A glutamate on one helix of the target, large ribosomal subunit protein uL13 from the Patescibacteria group, sits at the centre of the binding site, where the first and fourth helices of an 88-residue minibinder both touch it.

Target sequence: MIKRKKITIDASGQVVGRLASKVAMILMGKNRPDYRPHIDTGDKVEILNIKDIRFTGKKMETKEYRHHSMHPGGLKIKVAKDIMKINPEEILLHAVARMIPKNNTRPRRLLRISFKK

Starting binder sequence: SEEEERKRRNEERFLFTLEWIRSLVREEDMSDEEREILFDIIEKAKEKKNRERMEKEAMEYIEDESMSDNAQAVAVILFNAIKTILEQ

Structure prediction before any mutation:
Amino acid sequence: MIKRKKITIDASGQVVGRLASKVAMILMGKNRPDYRPHIDTGDKVEILNIKDIRFTGKKMETKEYRHHSMHPGGLKIKVAKDIMKINPEEILLHAVARMIPKNNTRPRRLLRISFKK
Amino acid sequence: SEEEERKRRNEERFLFTLEWIRSLVREEDMSDEEREILFDIIEKAKEKKNRERMEKEAMEYIEDESMSDNAQAVAVILFNAIKTILEQ
């Protein structure tokens, strides 16, 4: 019988790839002393402040302006960075999915991720 | 109002997110039948009246063991997006 904990992680200031790796390890149960490869012992993960996640290394901050653009409708080639800020939850979920082995437990592991508003 | 403006911004983000998920459906390895199911959910979720139903349908496909692992993973991502816009 597996009793799952809820682990809360603050996404502020964390790079998406590093956060995804940490979340994947927790979901697989590799952080637990009772880890077994054939048993899904992974915990639930609650992510705080996902909007403050960094999607690239620290150097990309130098080109980011914090001015809010009120101009609607224009998606330009430079929007790649802004795209990742539009849907950070889905980007993290996809990143985590790529790090978990493809088997019938992956969807259930992914469902244990939640985001607090 | 500020609340109406926030909801408008969230709506625009959600519609963009659906198109981003559509690109995942195109890129991930799954059957044409699975793609068609996910595309249908995405298209219908654009309308507010369908979102509660589409949330449930996404969960049903997540739980459907006849779907491939990749289709189920994308369904989780889609489910999260729909749940998020419904909770605003």

This glutamate, E90, shares its helix with target L93 and H94, while a second target helix presents R106, P107, L110 and L111. All structures and outcomes here are computed rather than measured, and real binding may differ. Each mutant is made from and compared with the reference, the best design so far.

## Mutant 1: N80Y

Binder N80, on helix 4, hydrogen-bonds to target E89 and E90 and rests against L93 and F115. The predicted effect of tyrosine is strongly negative. No reliable complex emerges, possibly because the ring is too large for the asparagine's space.

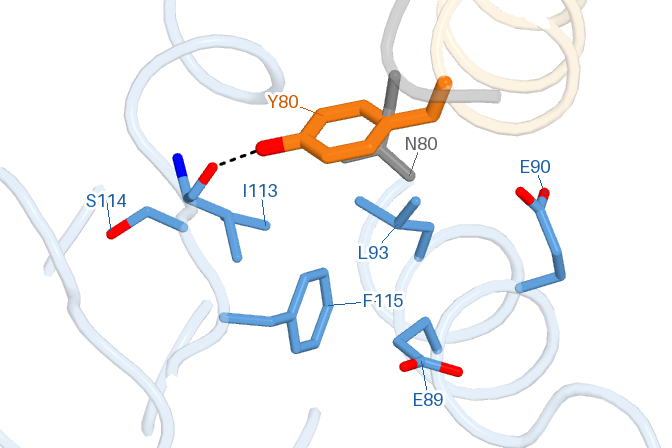
N80Y near target E89, E90, L93 and F115, with the old side chain gray, the new one orange and target residues blue. Dashes in these pictures mark polar contacts in a single prediction; the text counts only contacts that most of the models share.

## Mutant 2: T17I and Q72H

T17, on binder helix 1, touches target N87 and E90, and Q72, on helix 4, meets target P107. Together the substitutions are predicted to weaken binding greatly. The binder's placement becomes uncertain, and neither change can be blamed alone.

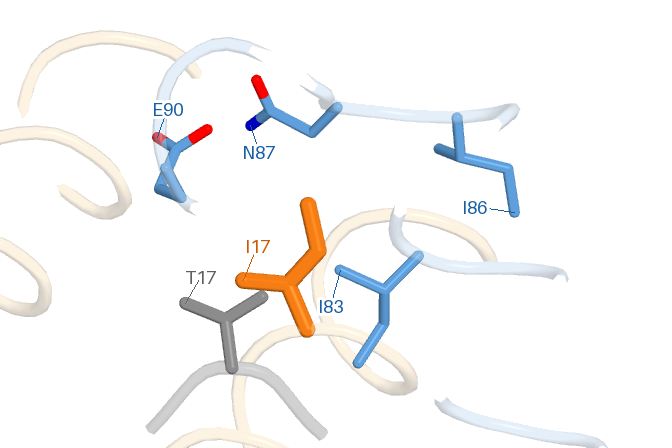
T17I beside target I86, N87 and E90.

## Mutant 3: F16Y

Binder F16, on helix 1, lies against target I83 and I86. Adding a hydroxyl is predicted to be neutral. Y16 keeps only I86, binder W20 gains target N87, and binder N80 and T84 lose their hydrogen bonds to the target glutamates. The contacts do not explain why these losses cost so little.

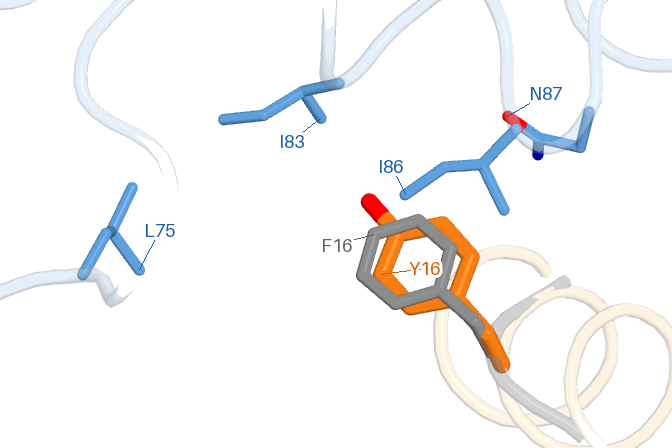
F16Y with target I83, I86 and N87.

## Mutant 4: W20Y and A73V

On binder helix 1, W20 covers target E90, I91 and H94, while A73 on helix 4 only grazes target A97, R106 and L110. The modelled interaction gets stronger, and this mutant becomes the reference. Y20 contacts target I86, E90 and I91 and hydrogen-bonds to H94, and V73 settles against target R106 and L110. Either the new hydroxyl or the fuller packing could be responsible.

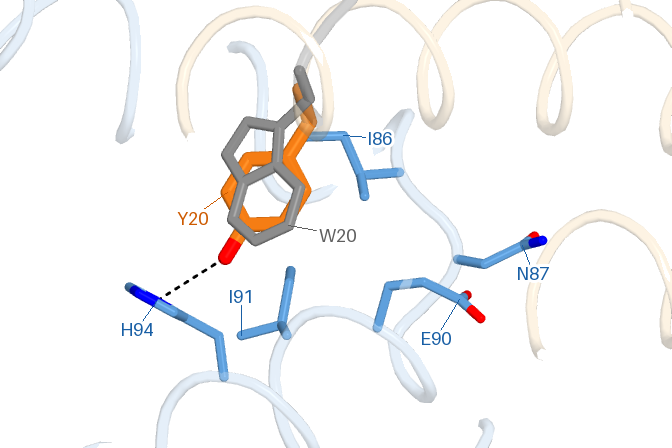
W20Y among target I86, E90, I91 and H94.

## Mutant 5: R13L and I77S

Binder R13, on helix 1, hydrogen-bonds to the target backbone at M84 and I86, near the like charge of target K51. I77, on helix 4, sits against target E90, L93 and H94. The pair is predicted to be highly deleterious. No dependable binding mode remains, which could reflect lost hydrogen bonds, lost nonpolar bulk or both.

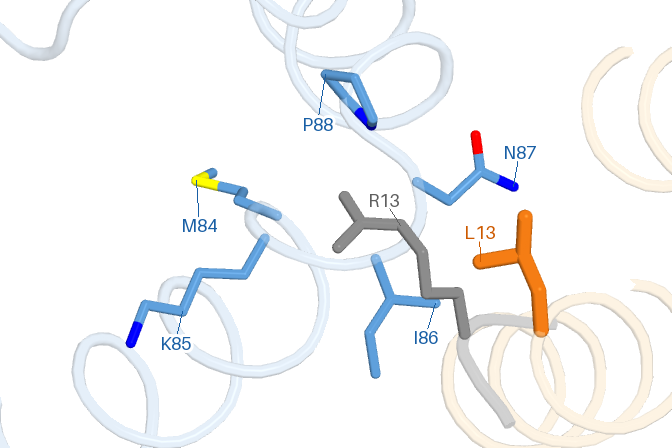
R13L next to target M84, K85, I86 and N87.

## Mutant 6: I77T

Here binder I77 changes alone, at its contact with target E90, L93 and H94. The modelled interaction gets much weaker, with no trustworthy placement. Threonine keeps the branching but is shorter and polar, suggesting that this spot needs isoleucine's larger hydrophobic surface.

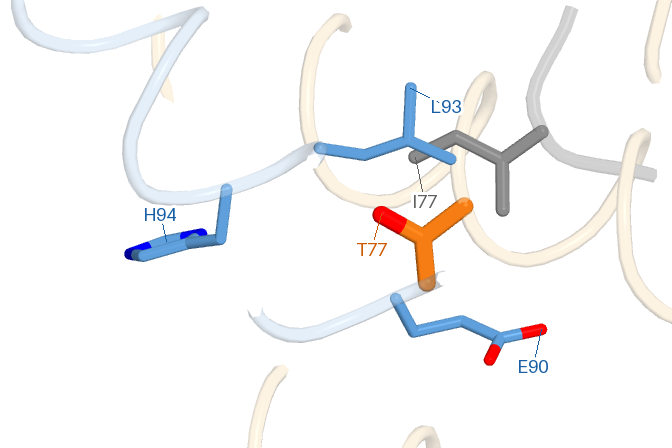
I77T facing target E90, L93 and H94.

## Mutant 7: D69N

Binder D69, on helix 4, touches target K102 and forms a salt bridge with R106. Asparagine is predicted to be beneficial, and it joins W20Y and A73V in the reference. N69 still touches target K102 and hydrogen-bonds to R106 and the N103 backbone, while binder N80 and T84 gain hydrogen bonds to target E89. An amide can donate as well as accept hydrogen bonds, which may suit this target loop better than a charge does.

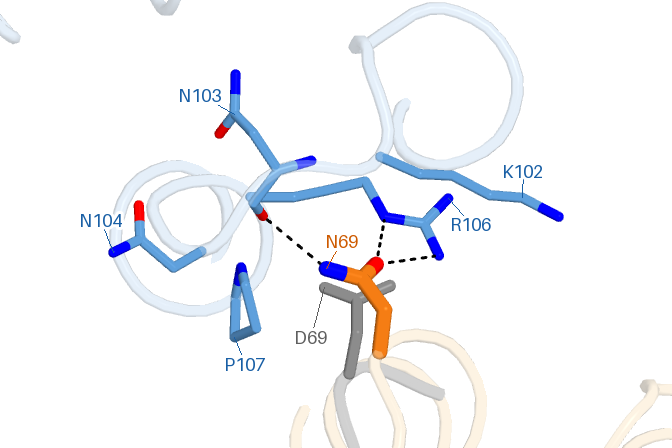
D69N with target K102, N103 and R106.

## Mutant 8: S23T

S23, on binder helix 1, makes no lasting contact with the target. The predicted effect of threonine is neutral. It makes none either, so the extra methyl probably has nothing to act on.

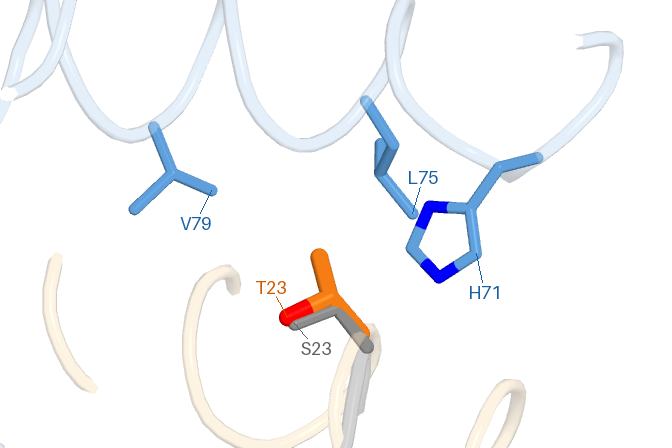
S23T shown with target H71, L75 and V79.

## Mutant 9: E27D

Binder E27, further along helix 1, also lacks a stable target partner. With aspartate, the modelled interaction stays about the same. D27 remains unengaged, the likely reason, although binder V76 loses its contact with target L110.

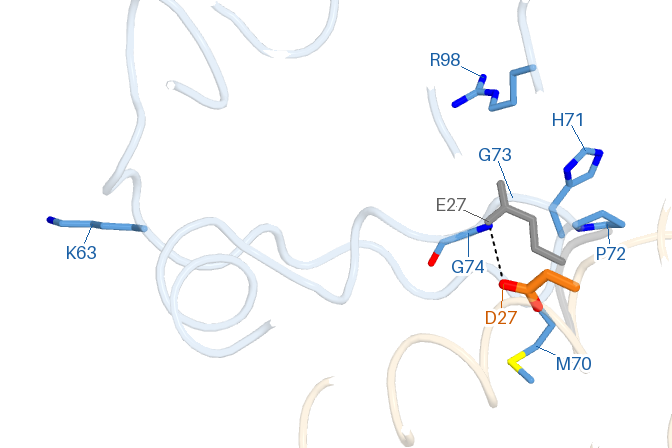
E27D shown with target K63, H71 and R98.

## Mutant 10: I77K

Lysine replaces binder I77 against target E90, L93 and H94. This substitution is predicted to weaken binding severely, and the complex cannot be modelled reliably. Although lysine could in principle pair with the glutamate, the result, like that for threonine, points to a need for nonpolar packing.

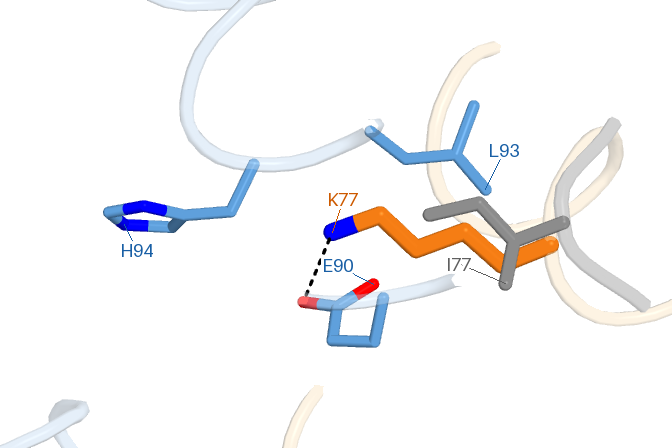
I77K facing target E90, L93 and H94.

## Mutant 11: N80T and A81K

On binder helix 4, N80 hydrogen-bonds to target E89 and E90 and touches L93, and A81 lies against target E90, bonding to it through the backbone. The predicted effect is negative. The binder shifts, T80 retains only target L93, and K81 merely brushes the glutamates. Lost hydrogen bonds and crowding by lysine are both plausible causes.

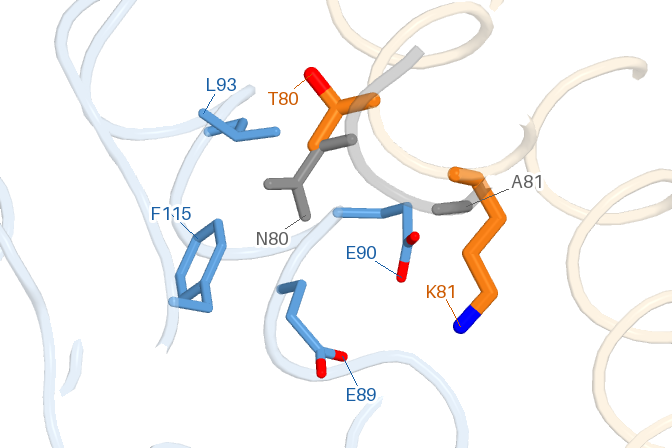
N80T and A81K near target E89, E90 and L93.

## Mutant 12: V76T

Binder V76, on helix 4, nestles among target P107, L110 and L111. Threonine is predicted to be strongly deleterious. T76 holds only L111, and binder N80 and T84 lose their hydrogen bonds to target E89. Since the two side chains are similar in shape, the likely cause is a hydroxyl in a hydrophobic patch.

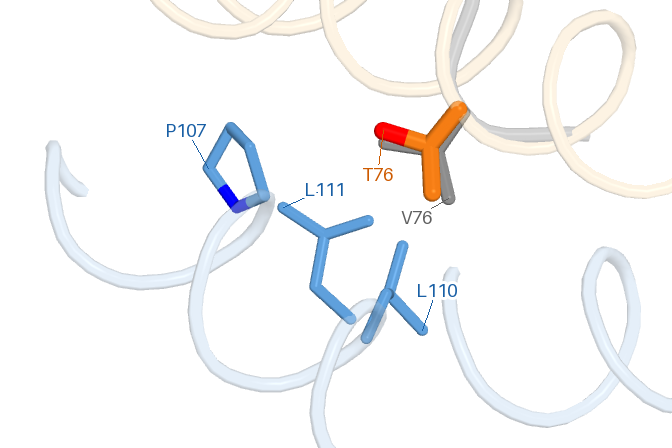
V76T among target P107, L110 and L111.

## Mutant 13: L24Y and E28L

Both binder residues engage target H94: L24 leans on it from helix 1, and E28 hydrogen-bonds to it from the following loop. The modelled interaction gets far weaker. In a shifted complex, Y24 touches target H94 and bonds to the E90 backbone, while L28 hardly reaches H94. The larger ring may displace the binder, or the missing glutamate bond may matter.

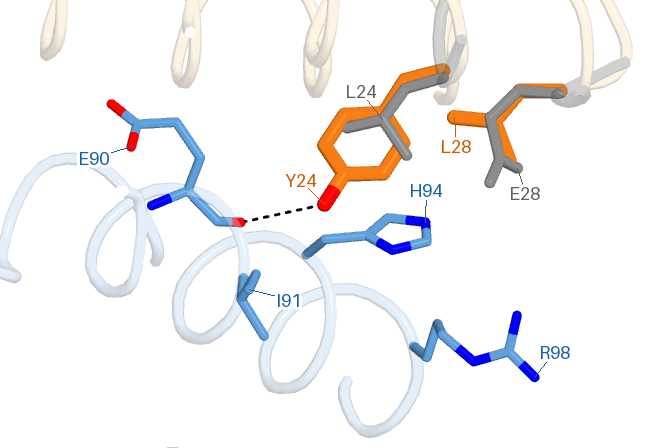
L24Y and E28L around target E90 and H94.

## Mutant 14: N80Y

This substitution recurs in the current reference, where binder N80 bonds to target E89 and E90 and contacts L93. It is predicted to weaken binding. This time a complex forms with the binder displaced, and Y80 meets target L93 and L111 and hydrogen-bonds to the backbone of L110, L111 and I113. These contacts apparently do not make up for the original arrangement.

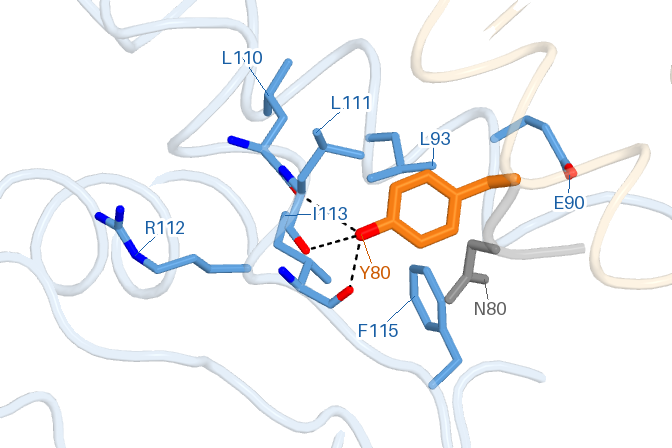
N80Y with target L93, L110, L111 and I113.

## Mutant 15: N69R and V76F

Binder N69 engages target K102, N103 and R106, and binder V76 contacts target P107, L110 and L111. The predicted effect is very negative, leaving no credible bound arrangement. Arginine may be repelled by the nearby positive charges, and phenylalanine may overfill the patch, but their effects are not separated.

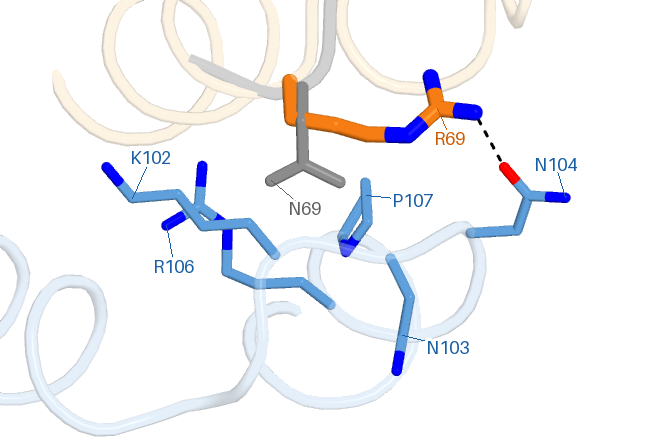
N69R beside target K102, N103 and R106.

## Mutant 16: I62V and V73I

I62, on binder helix 3, touches target L111, and V73, on helix 4, touches target R106 and L110. The combination is predicted to be neutral. V62 only skims target P107 and L111, whereas I73 adds target A97 and P107, so a loss and a gain in packing may cancel.

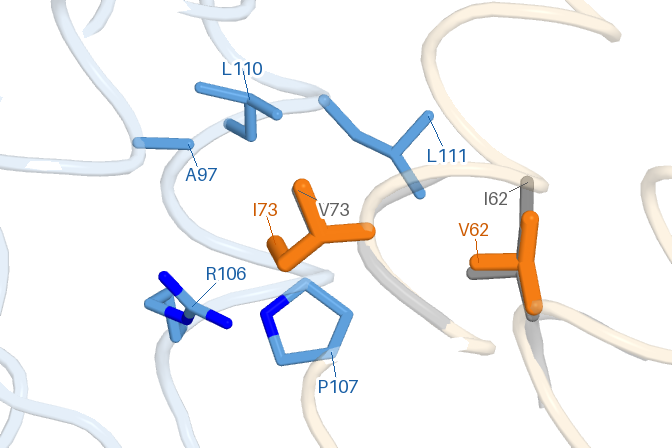
V73I and I62V with target A97, R106, P107, L110 and L111.

## Mutant 17: I21T

Binder I21, on helix 1, makes only glancing contact with target E90. Threonine is predicted to be deleterious. T21 has no persistent target contact, and binder I77, N80 and A81 lose contacts with target L93, E89 and E90, respectively. The isoleucine may therefore help to position helix 4.

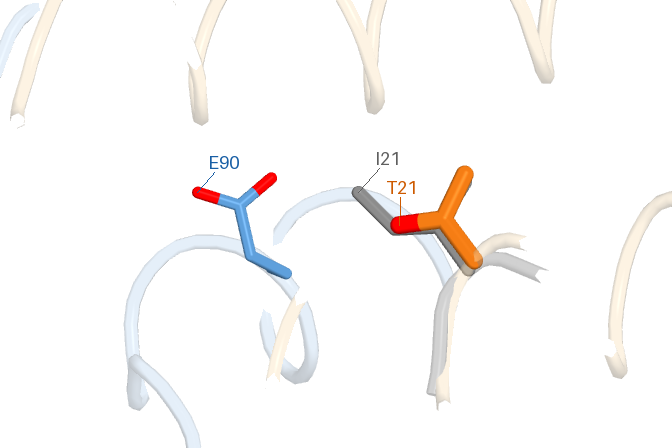
I21T near target E90.

## Mutant 18: Y20T

In the reference, binder Y20 spreads over target I86, E90 and I91. Threonine is predicted to weaken binding sharply. T20 hydrogen-bonds to target E90, but the ring's packing disappears, as does the bond from binder E28 to target H94. A small polar side chain seems unable to replace the broad surface of tyrosine or tryptophan.

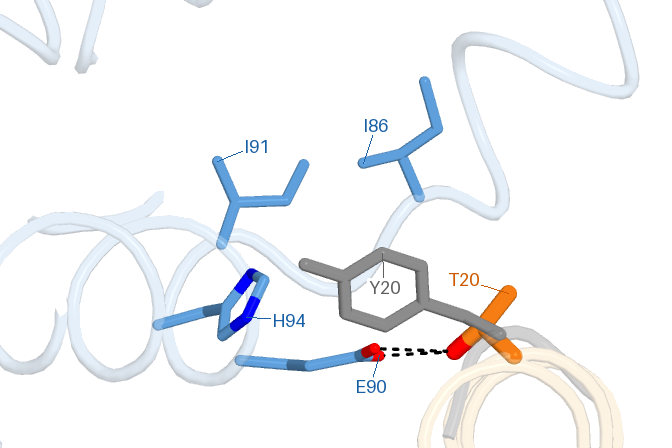
Y20T among target I86, E90, I91 and H94.

## What the predictions favor

The best design overall carries W20Y, D69N and A73V. Its interface is modelled with confidence, and it is predicted to bind more strongly than the starting design.

Final binder sequence: SEEEERKRRNEERFLFTLEYIRSLVREEDMSDEEREILFDIIEKAKEKKNRERMEKEAMEYIEDESMSNNAQVVAVILFNAIKTILEQ

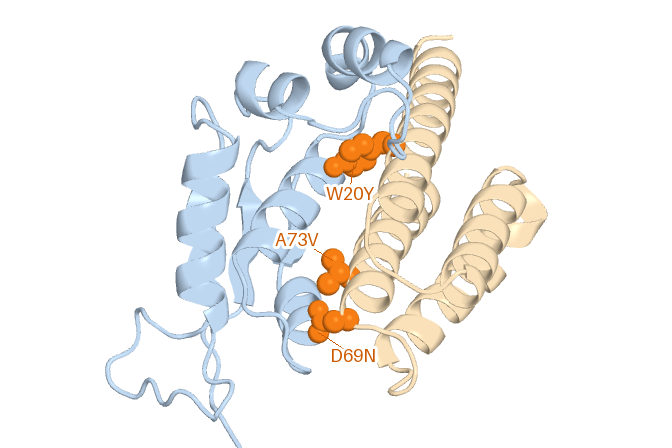
The final complex, with the target pale blue, the binder pale orange and side chains that differ from the start as orange spheres.

The predictions favor a hydrophobic centre on binder helix 4, with isoleucine at 77 against target E90, L93 and H94, and valine at 76 against target P107, L110 and L111. Beside them, binder position 73 accommodates valine, or isoleucine when paired with I62V. On helix 1 they favor an aromatic ring at 20 and isoleucine at 21, the latter probably as support.

Around this centre, neutral amides are preferred: binder N69 for the target N103 backbone and R106, and binder N80 for target E89 and E90. Binder L24 and E28, changed only as a pair, are best kept on target H94. Conservative substitutions at binder positions 16, 23 and 27 make little predicted difference. The changes to avoid are polar side chains at 21, 76 or 77, a small residue at 20 and a bulky ring at 80.